# Fitting a nanobody to an archaeal esterase

A tryptophan sits on a loop of the target, offering a broad, flat ring for a binder to lean on. A second tryptophan lies on a nearby helix, and a loop bearing aspartate, leucine and histidine adds a mixed polar and greasy surface. The target is an SGNH hydrolase-type esterase domain-containing protein from unclassified Candidatus Bathyarchaeota, and the binder is a 126-residue nanobody. Every structure and binding effect here is a model prediction, not an experimental finding.

Target: MPRTITFVAFGDSLTVGFIPSRIVTQPYSRFLKEITDDFLLHSIRPHTFKTRFINRGLNGDLTSGMLLRFNKDVIALKPNYVIILGGTNDMGWGLPVDEIFSCLKTMYEKAVDNNVEPIVCTVPSLLGWDEGIQPRLTLNHLLLHFCHEKNTLCVDLFEATCDSATKRLRSEYSSDGLHFNALGYRKIAETIFKEAVRRILTYDLPLKTGS

Starting nanobody: EVQLVESGGGLVQAGDSLRLSCTASGRTFSPFGTAWFRQAPGKEREFVSVIRGFGRKTDYADSVRGRFSISADSAKNTVYLQMNSLKPEDTAVYYCAVSDGFIFDNYRDEDKYHHWGQGTQVTVSS

The predicted pose of the binder on its target:
Amino acid sequence: MPRTITFVAFGDSLTVGFIPSRIVTQPYSRFLKEITDDFLLHSIRPHTFKTRFINRGLNGDLTSGMLLRFNKDVIALKPNYVIILGGTNDMGWGLPVDEIFSCLKTMYEKAVDNNVEPIVCTVPSLLGWDEGIQPRLTLNHLLLHFCHEKNTLCVDLFEATCDSATKRLRSEYSSDGLHFNALGYRKIAETIFKEAVRRILTYDLPLKTGS
Amino acid sequence: EVQLVESGGGLVQAGDSLRLSCTASGRTFSPFGTAWFRQAPGKEREFVSVIRGFGRKTDYADSVRGRFSISADSAKNTVYLQMNSLKPEDTAVYYCAVSDGFIFDNYRDEDKYHHWGQGTQVTVSS
Repeated sequence: MPRTITFVAFGDSLTVGFIPSRIVTQPYSRFLKEITDDFLLHSIRPHTFKTRFINRGLNGDLTSGMLLRFNKDVIALKPNYVIILGGTNDMGWGLPVDEIFSCLKTMYEKAVDNNVEPIVCTVPSLLGWDEGIQPRLTLNHLLLHFCHEKNTLCVDLFEATCDSATKRLRSEYSSDGLHFNALGYRKIAETIFKEAVRRILTYDLPLKTGS
Repeated sequence: EVQLVESGGGLVQAGDSLRLSCTASGRTFSPFGTAWFRQAPGKEREFVSVIRGFGRKTDYADSVRGRFSISADSAKNTVYLQMNSLKPEDTAVYYCAVSDGFIFDNYRDEDKYHHWGQGTQVTVSS
């Protein structure tokens, strides 16, 4: 029987898959499930693992709010992994980058302390508000450096979804300049798969279990 | 569901000031974009002012620039339109409108706004 590997997608509206004026959300976690299922079906060991993705996005949430609900929405679910994507709303409200980073770091530590492996995401760029780019660059530098020091899984969503010359969110991924469209949420899922989930399923879990 | 209630309209003389309020109820007020539009009798509804980008970006129609000022109080779920040096041409029903999403461009287009108030009448006599 395949071992079930559970991921919690934890964050704000970018995790909900919110698209303005749409009834149905398009969460990256749904696309990630589809991509991962297809990968496992065609893998050398197709029956070793199956995956479950639980969405715990909350529209408008701040990293402080994410931290307050971390035990309930992540730890209590006893997942193997948590994908952490937060800070967009904090920077919109002008909260200090150091405080945002501190909240994300605390969530990382809570995950590790409870045997949940964190997958940390950089915060994507935006379109139509260039003043919002620099705080993202500053925070994402801190996150990438932290992940390198901790030898932890880190997914660079900013780099994957921005125009490299302007650092603006690419218009083809954007619904409103801050939120993504369906293509954008699929791109987020593809990036998380390529940079984290594929490695987990191919190497990290088989090595840990001696299989 | 978001419900928007405008208030502060009335009858005033040219040169007077009024402050309109738009209060959201039912849900937490969205910080992404709130605009005022107005419609004079027999005319198309037109853009007046917008506050967007979590309250940090504003713009105005040329006809009101320098006389009107838009601001927000997120704690009260309220956006204000301060209207100074009112002219008879400002006579209209004023509507507030709120976007569910972030607005980076085309913010003068009515189709960017998903929830609309019922309107409040402003009448400026000469």

Numbering is sequential along each chain. Each round makes replacements in the baseline, the best nanobody so far. Its binding loops are CDR1, CDR2 and CDR3.

## Round 1: Phe54 to Ile, Arg56 to Asn, Lys57 to Tyr

With these CDR2 replacements in place, predicted binding falls sharply. In the baseline, Phe54 rests on target Gly92 and Trp93, Arg56 hydrogen-bonds to the target backbone at Met91 and Gly92, and Lys57 forms a salt bridge with target Glu131. The variant gives up a ring and both positive charges, and finds no reliable pose.

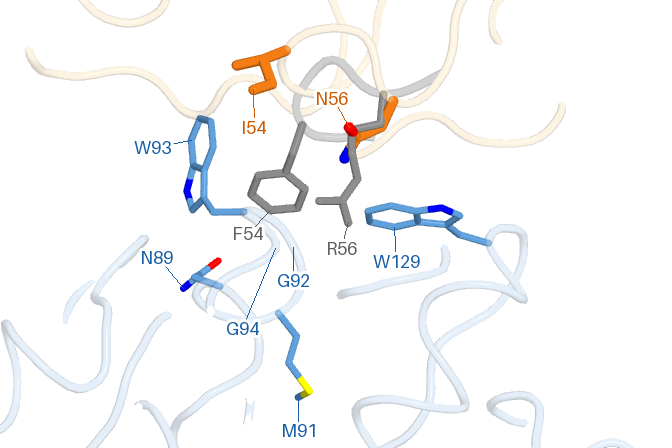
Phe54 to Ile and Arg56 to Asn on the baseline pose near Gly92, Trp93 and Trp129, with old side chains gray, new ones orange and target residues blue. Dashes in these pictures mark polar contacts in a single prediction; only those that persist from model to model count as bonds in the text.

## Round 2: Arg56 to Ile, Phe104 to Leu

With this pair, the binder is predicted to hold much less tightly. Isoleucine cannot make arginine's side-chain hydrogen bonds, and leucine replaces a CDR3 ring lying against target Leu127, Gly128 and Asp176. The new contacts are too uncertain to read.

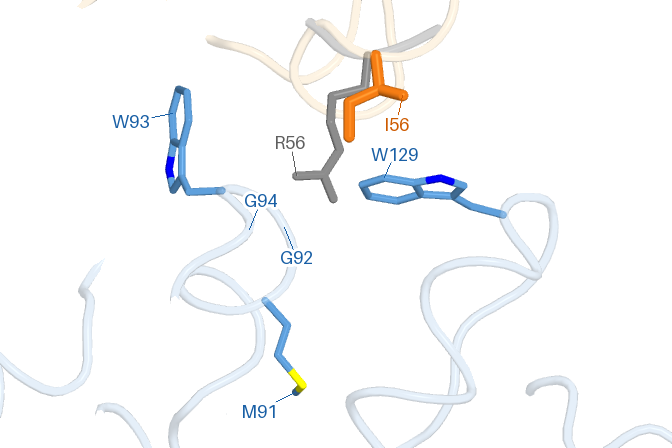
Arg56 to Ile on the baseline pose, near target Met91, Gly92 and Trp129.

## Round 3: Asp100 to His, Phe102 to Tyr

This CDR3 variant's predicted affinity sinks far below the baseline, and its placement is uncertain. Asp100 only grazes target Phe18, while Phe102 nestles against target Trp129, Asp176, Gly177 and Leu178. Tyrosine's hydroxyl may lack room or a partner there.

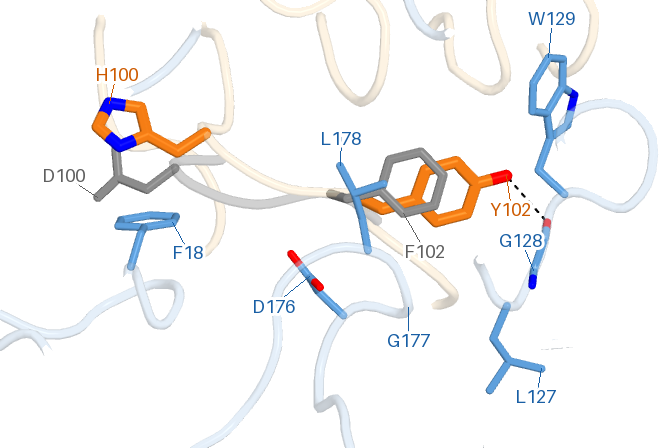
Phe102 to Tyr and Asp100 to His, with target Phe18, Trp129 and Asp176.

## Round 4: Arg56 to Lys, Phe102 to Tyr, His114 to Arg

With these in place, computed binding drops steeply, leaving no dependable pose. Lysine keeps arginine's charge but lacks its flat hydrogen-bonding head. His114 in CDR3, which hydrogen-bonds to target Ser21, also changes, so the blame cannot be assigned.

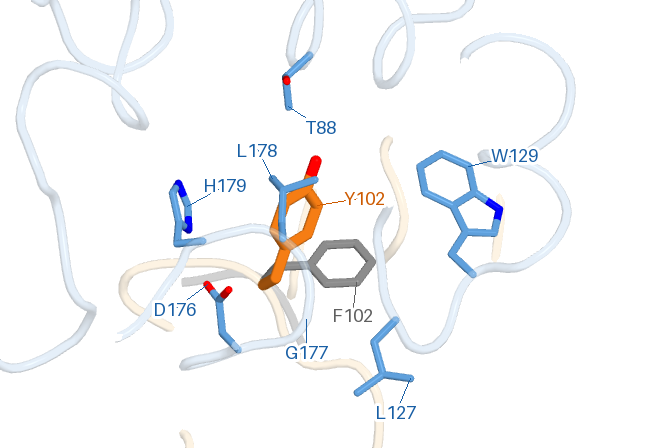
Phe102 to Tyr on the baseline pose, near target Trp129 and Leu178.

## Round 5: Arg52 to Leu, Arg56 to Gly, His114 to Ser

With this trio, the modelled binder grips far more weakly and does not settle. Arg52 in CDR2 has no lasting target contact, but glycine removes the whole Arg56 side chain, including its packing on target Trp129.

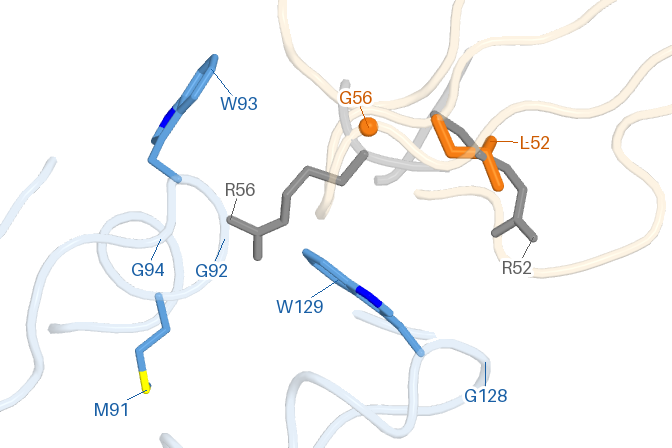
Arg56 to Gly and Arg52 to Leu on the baseline pose, near target Gly92 and Trp129.

## Round 6: Arg52 to Leu, Arg56 to Ser, Asp100 to Lys

This variant's expected affinity lands well below the baseline, without a trustworthy pose. Serine is probably too short to reach the target backbone as Arg56 does, and lysine reverses the charge beside target Phe18.

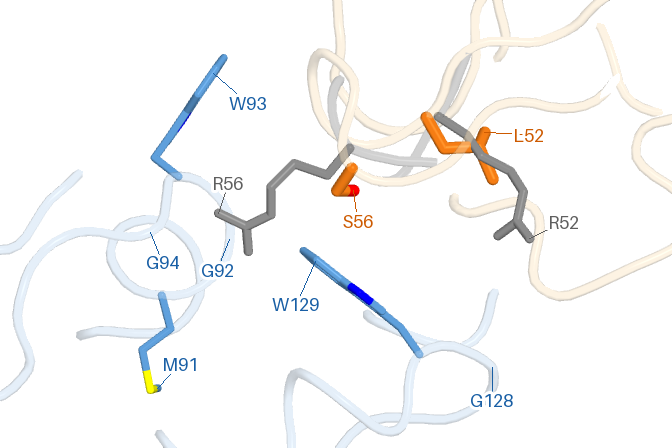
Arg56 to Ser and Arg52 to Leu on the baseline pose, near target Met91 and Gly92.

## Round 7: Pro31 to Asn, Phe54 to Leu, Phe104 to Ser

With these in place, predicted binding falls a long way, and the pose is unresolved. Pro31 in CDR1 and Phe54 both lean on target Trp93, so that tryptophan loses two ring-shaped partners while CDR3 changes too.

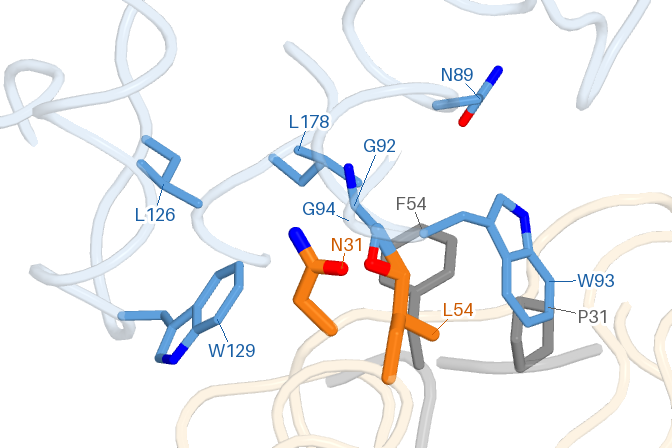
Phe54 to Leu and Pro31 to Asn, with target Gly92 and Trp93.

## Round 8: Phe32 to Trp, Gly53 to Phe, Phe102 to Tyr

With these larger residues, the binder is predicted to bind much less tightly. Phe32 in CDR1 meets target Leu178 and His179, and Gly53 in CDR2 skims target Trp129. Crowding is plausible, though no clear pose emerges to confirm it.

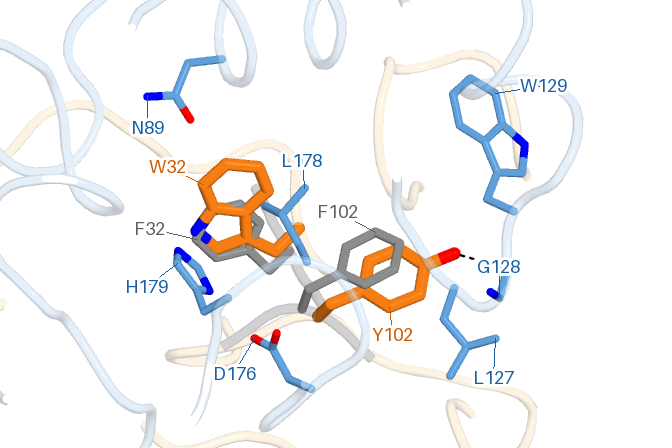
Phe102 to Tyr and Phe32 to Trp, with target Trp129, Leu178 and His179.

## Round 9: Gly53 to Arg, Arg56 to Tyr, Phe102 to Ile

This variant's computed affinity sinks far beneath the baseline, with no convincing placement. All three original residues touch target Trp129, and their replacements reshape that surface with added bulk, a relocated charge and a branched chain.

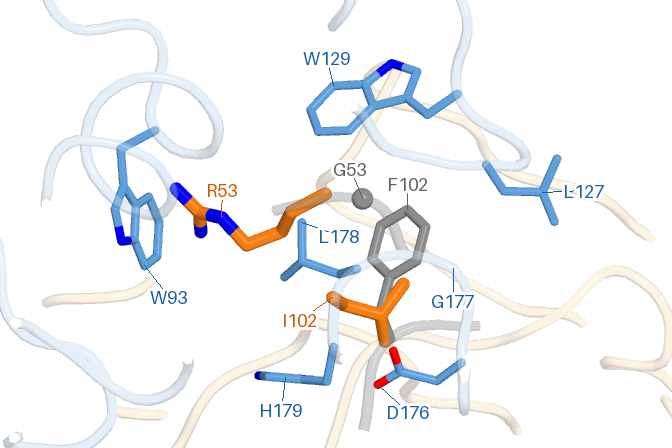
Phe102 to Ile and Gly53 to Arg on the baseline pose, near target Trp93 and Trp129.

## Round 10: Phe32 to Ile, Phe54 to Leu, Phe104 to Tyr

With these in place, modelled binding drops heavily, and the pose is unclear. Isoleucine and leucine stay greasy but lose the flat faces presented to target His179 and Trp93, suggesting that shape matters too.

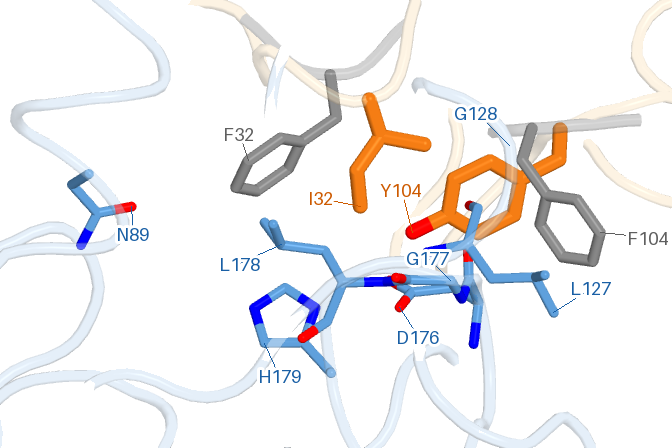
Phe104 to Tyr and Phe32 to Ile on the baseline pose, near target Gly128 and His179.

## Round 11: Phe32 to Tyr, Gly101 to His

With this pair, the binder is expected to hold far less tightly and has no firm pose. Tyrosine brings a hydroxyl toward target Leu178 and His179. Histidine may crowd CDR3 where Gly101 brushes target Pro20 and Asp176.

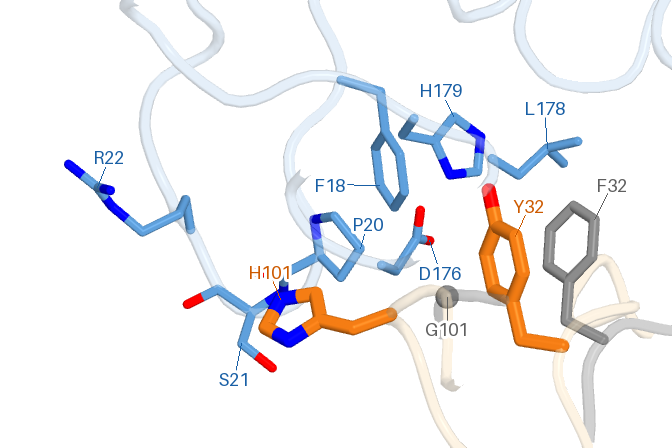
Phe32 to Tyr and Gly101 to His on the baseline pose, near target Pro20 and His179.

## Round 12: Phe54 to Leu, Asp100 to Met

This variant's predicted affinity falls well short of the baseline, and its position is doubtful. It loses both the ring against target Gly92 and Trp93 and the negative charge near target Phe18.

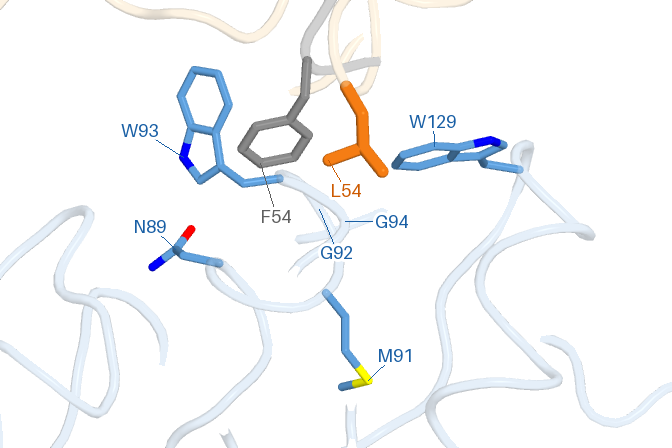
Phe54 to Leu on the baseline pose, near target Gly92 and Trp93.

## Round 13: Phe54 to Tyr, Asp100 to Glu

With these in place, predicted binding rises. Tyr54 keeps the packing on target Gly92 and Trp93, extends it to Asn89 and Trp129, and hydrogen-bonds to Asn89. The longer Glu100 now rests against target Phe18, although the His114 bond to target Ser21 disappears. Both replacements keep the old chemistry while adding reach, and either could explain the gain. They carry forward as the new baseline.

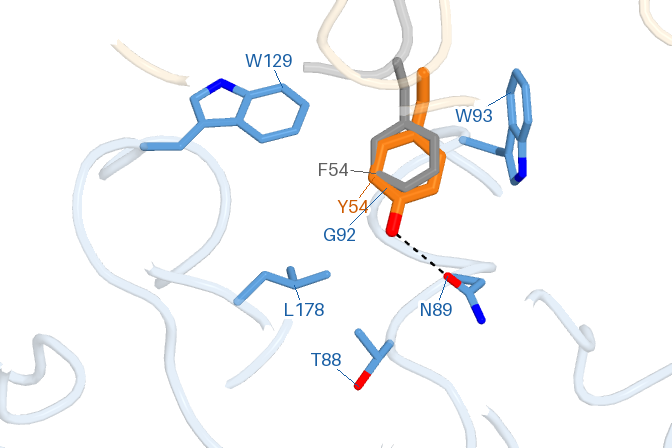
Phe54 to Tyr, with target Asn89, Gly92, Trp93 and Trp129.

## Round 14: Phe32 to Leu, Tyr54 to Val

With this pair, the modelled binder holds much more loosely and lacks a credible pose. Valine offers neither Tyr54's ring nor a hydroxyl for target Asn89, and leucine removes the ring beside target His179.

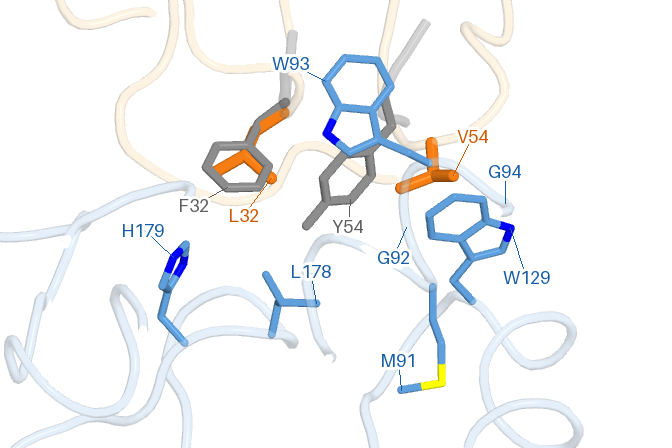
Tyr54 to Val and Phe32 to Leu on the baseline pose, near target Trp93 and His179.

## Round 15: Gly53 to Thr, Phe104 to Gly, Arg108 to Pro

This variant's predicted affinity climbs above the baseline. The new residues themselves explain little: Thr53 grazes target Trp93, Gly104 only brushes target Gly128 where the ring once packed, and position 108 in CDR3 has no lasting contact before or after.

The pose shifts, however. Tyr54 trades its hydrogen bond with target Asn89 for one to the Thr88 backbone, Phe32 leaves target Leu178 and gains Phe18, and Pro31 comes off target Trp93. Glycine's flexibility or proline's stiffness may let CDR3 sit differently. All three replacements join the baseline.

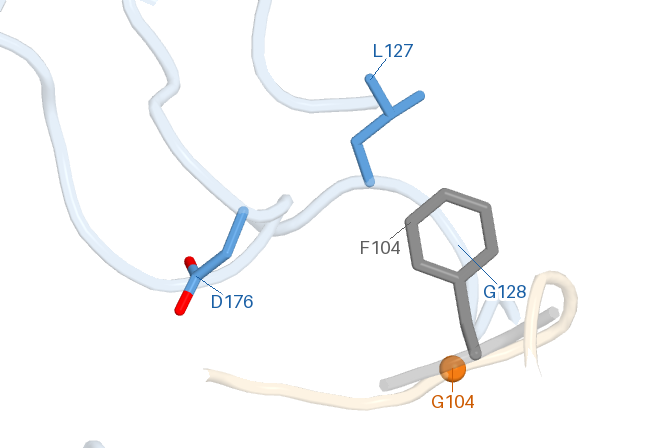
Phe104 to Gly, with target Leu127, Gly128 and Asp176.

## Round 16: Thr53 to Ile, Phe102 to Ile

With these in place, computed binding falls steeply, and no reliable pose remains. Isoleucine enlarges position 53 beside target Trp93. At 102, its branched chain may fit poorly where the ring lies along target Asp176, Gly177 and Leu178.

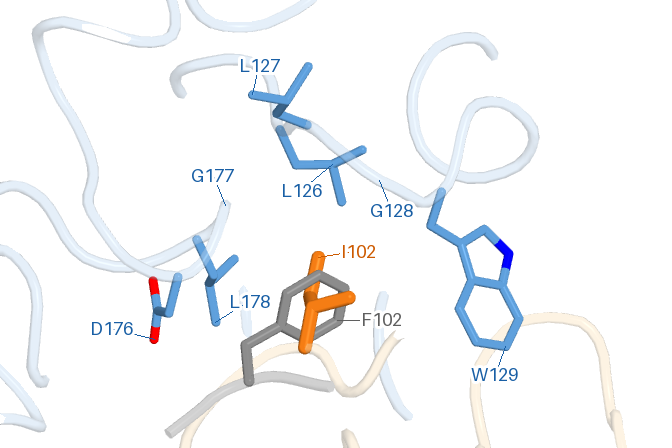
Phe102 to Ile, with target Asp176, Gly177 and Leu178.

## Round 17: Tyr54 to Glu, Arg56 to Ser

With this pair, the binder is predicted to bind far less tightly, its placement uncertain. In this baseline, Tyr54 hydrogen-bonds to target Thr88 and Arg136, while Arg56 pairs with target Glu131. Glutamate cannot mimic the ring's packing, and serine cannot form a salt bridge.

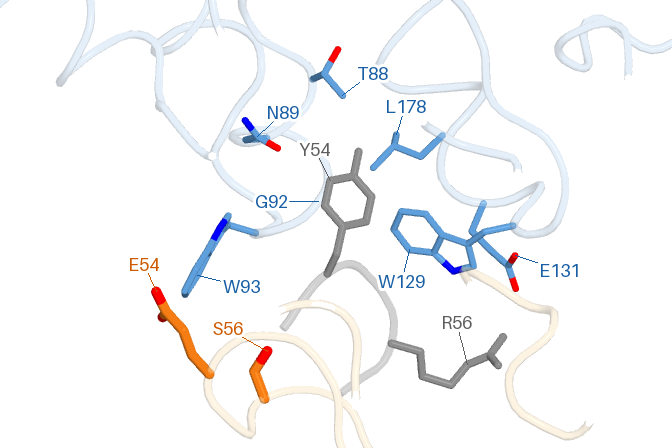
Tyr54 to Glu and Arg56 to Ser on the baseline pose, near target Thr88 and Glu131.

## Round 18: Thr53 to Trp, Asp105 to Asn, His114 to Tyr

This variant's expected affinity sinks far below the baseline. Trp53 gains packing on target Gly92 and Trp129, and Asn105 in CDR3 keeps aspartate's backbone hydrogen bond to target Gly128. But Tyr114 only leans on target Ser21, where histidine had regained its hydrogen bond, and Tyr54 loses target Thr88 and Arg136. The bulky tryptophan may displace its neighbor.

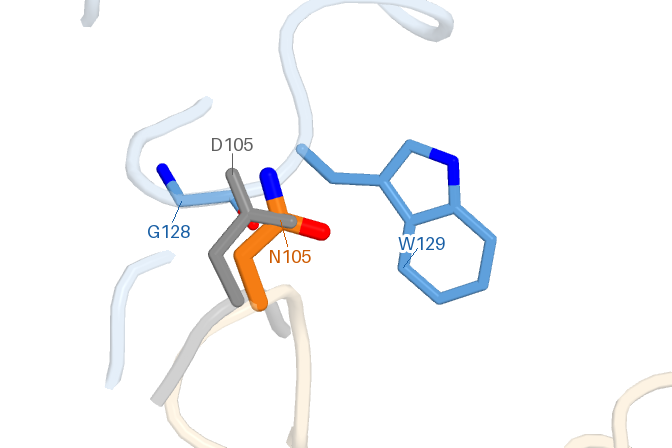
Asp105 to Asn, with target Gly128 and Trp129.

## What this target wants

The best design comes from round 15 and carries Gly53 to Thr, Phe54 to Tyr, Asp100 to Glu, Phe104 to Gly and Arg108 to Pro. It is predicted to bind far better than the start, with a confidently modelled interface.

Final nanobody: EVQLVESGGGLVQAGDSLRLSCTASGRTFSPFGTAWFRQAPGKEREFVSVIRTYGRKTDYADSVRGRFSISADSAKNTVYLQMNSLKPEDTAVYYCAVSEGFIGDNYPDEDKYHHWGQGTQVTVSS

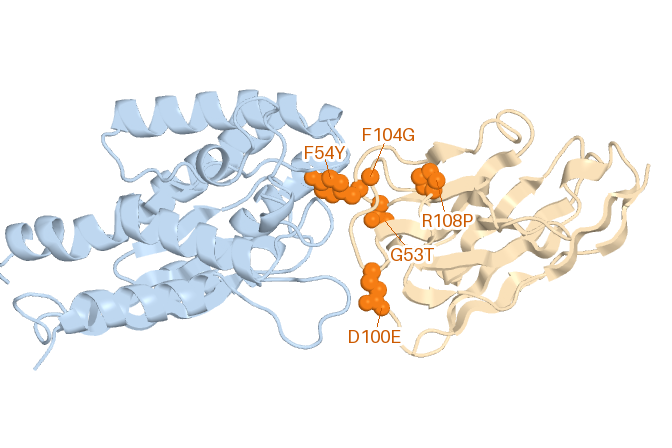
The final complex, with the target pale blue, the binder pale orange and changed side chains as orange spheres.

Replacements always came in groups, so preferences at single positions are inferences. The predictions favor three aromatic anchors on the binder. Tyr54 packs among target Thr88, Gly92, Trp129 and Leu178, with hydrogen bonds to Thr88 and Arg136. Phe102 lies along target Asp176 to Leu178, and Phe32 meets target Phe18 and His179.

Around them, the models favor Arg56 for target Glu131, His114 for target Ser21, and an acidic residue at 100. Backbone hydrogen bonds from binder Gly55, Phe102 and Asp105 to target Gly92, Asp176 and Gly128, respectively, complete the fit.

The predictions argue against non-aromatic side chains at the anchors, tyrosine at 32 or 102, replacing Arg56, and anything larger than threonine at 53. Position 104 can do without its ring, at least as glycine alongside Thr53 and Pro108.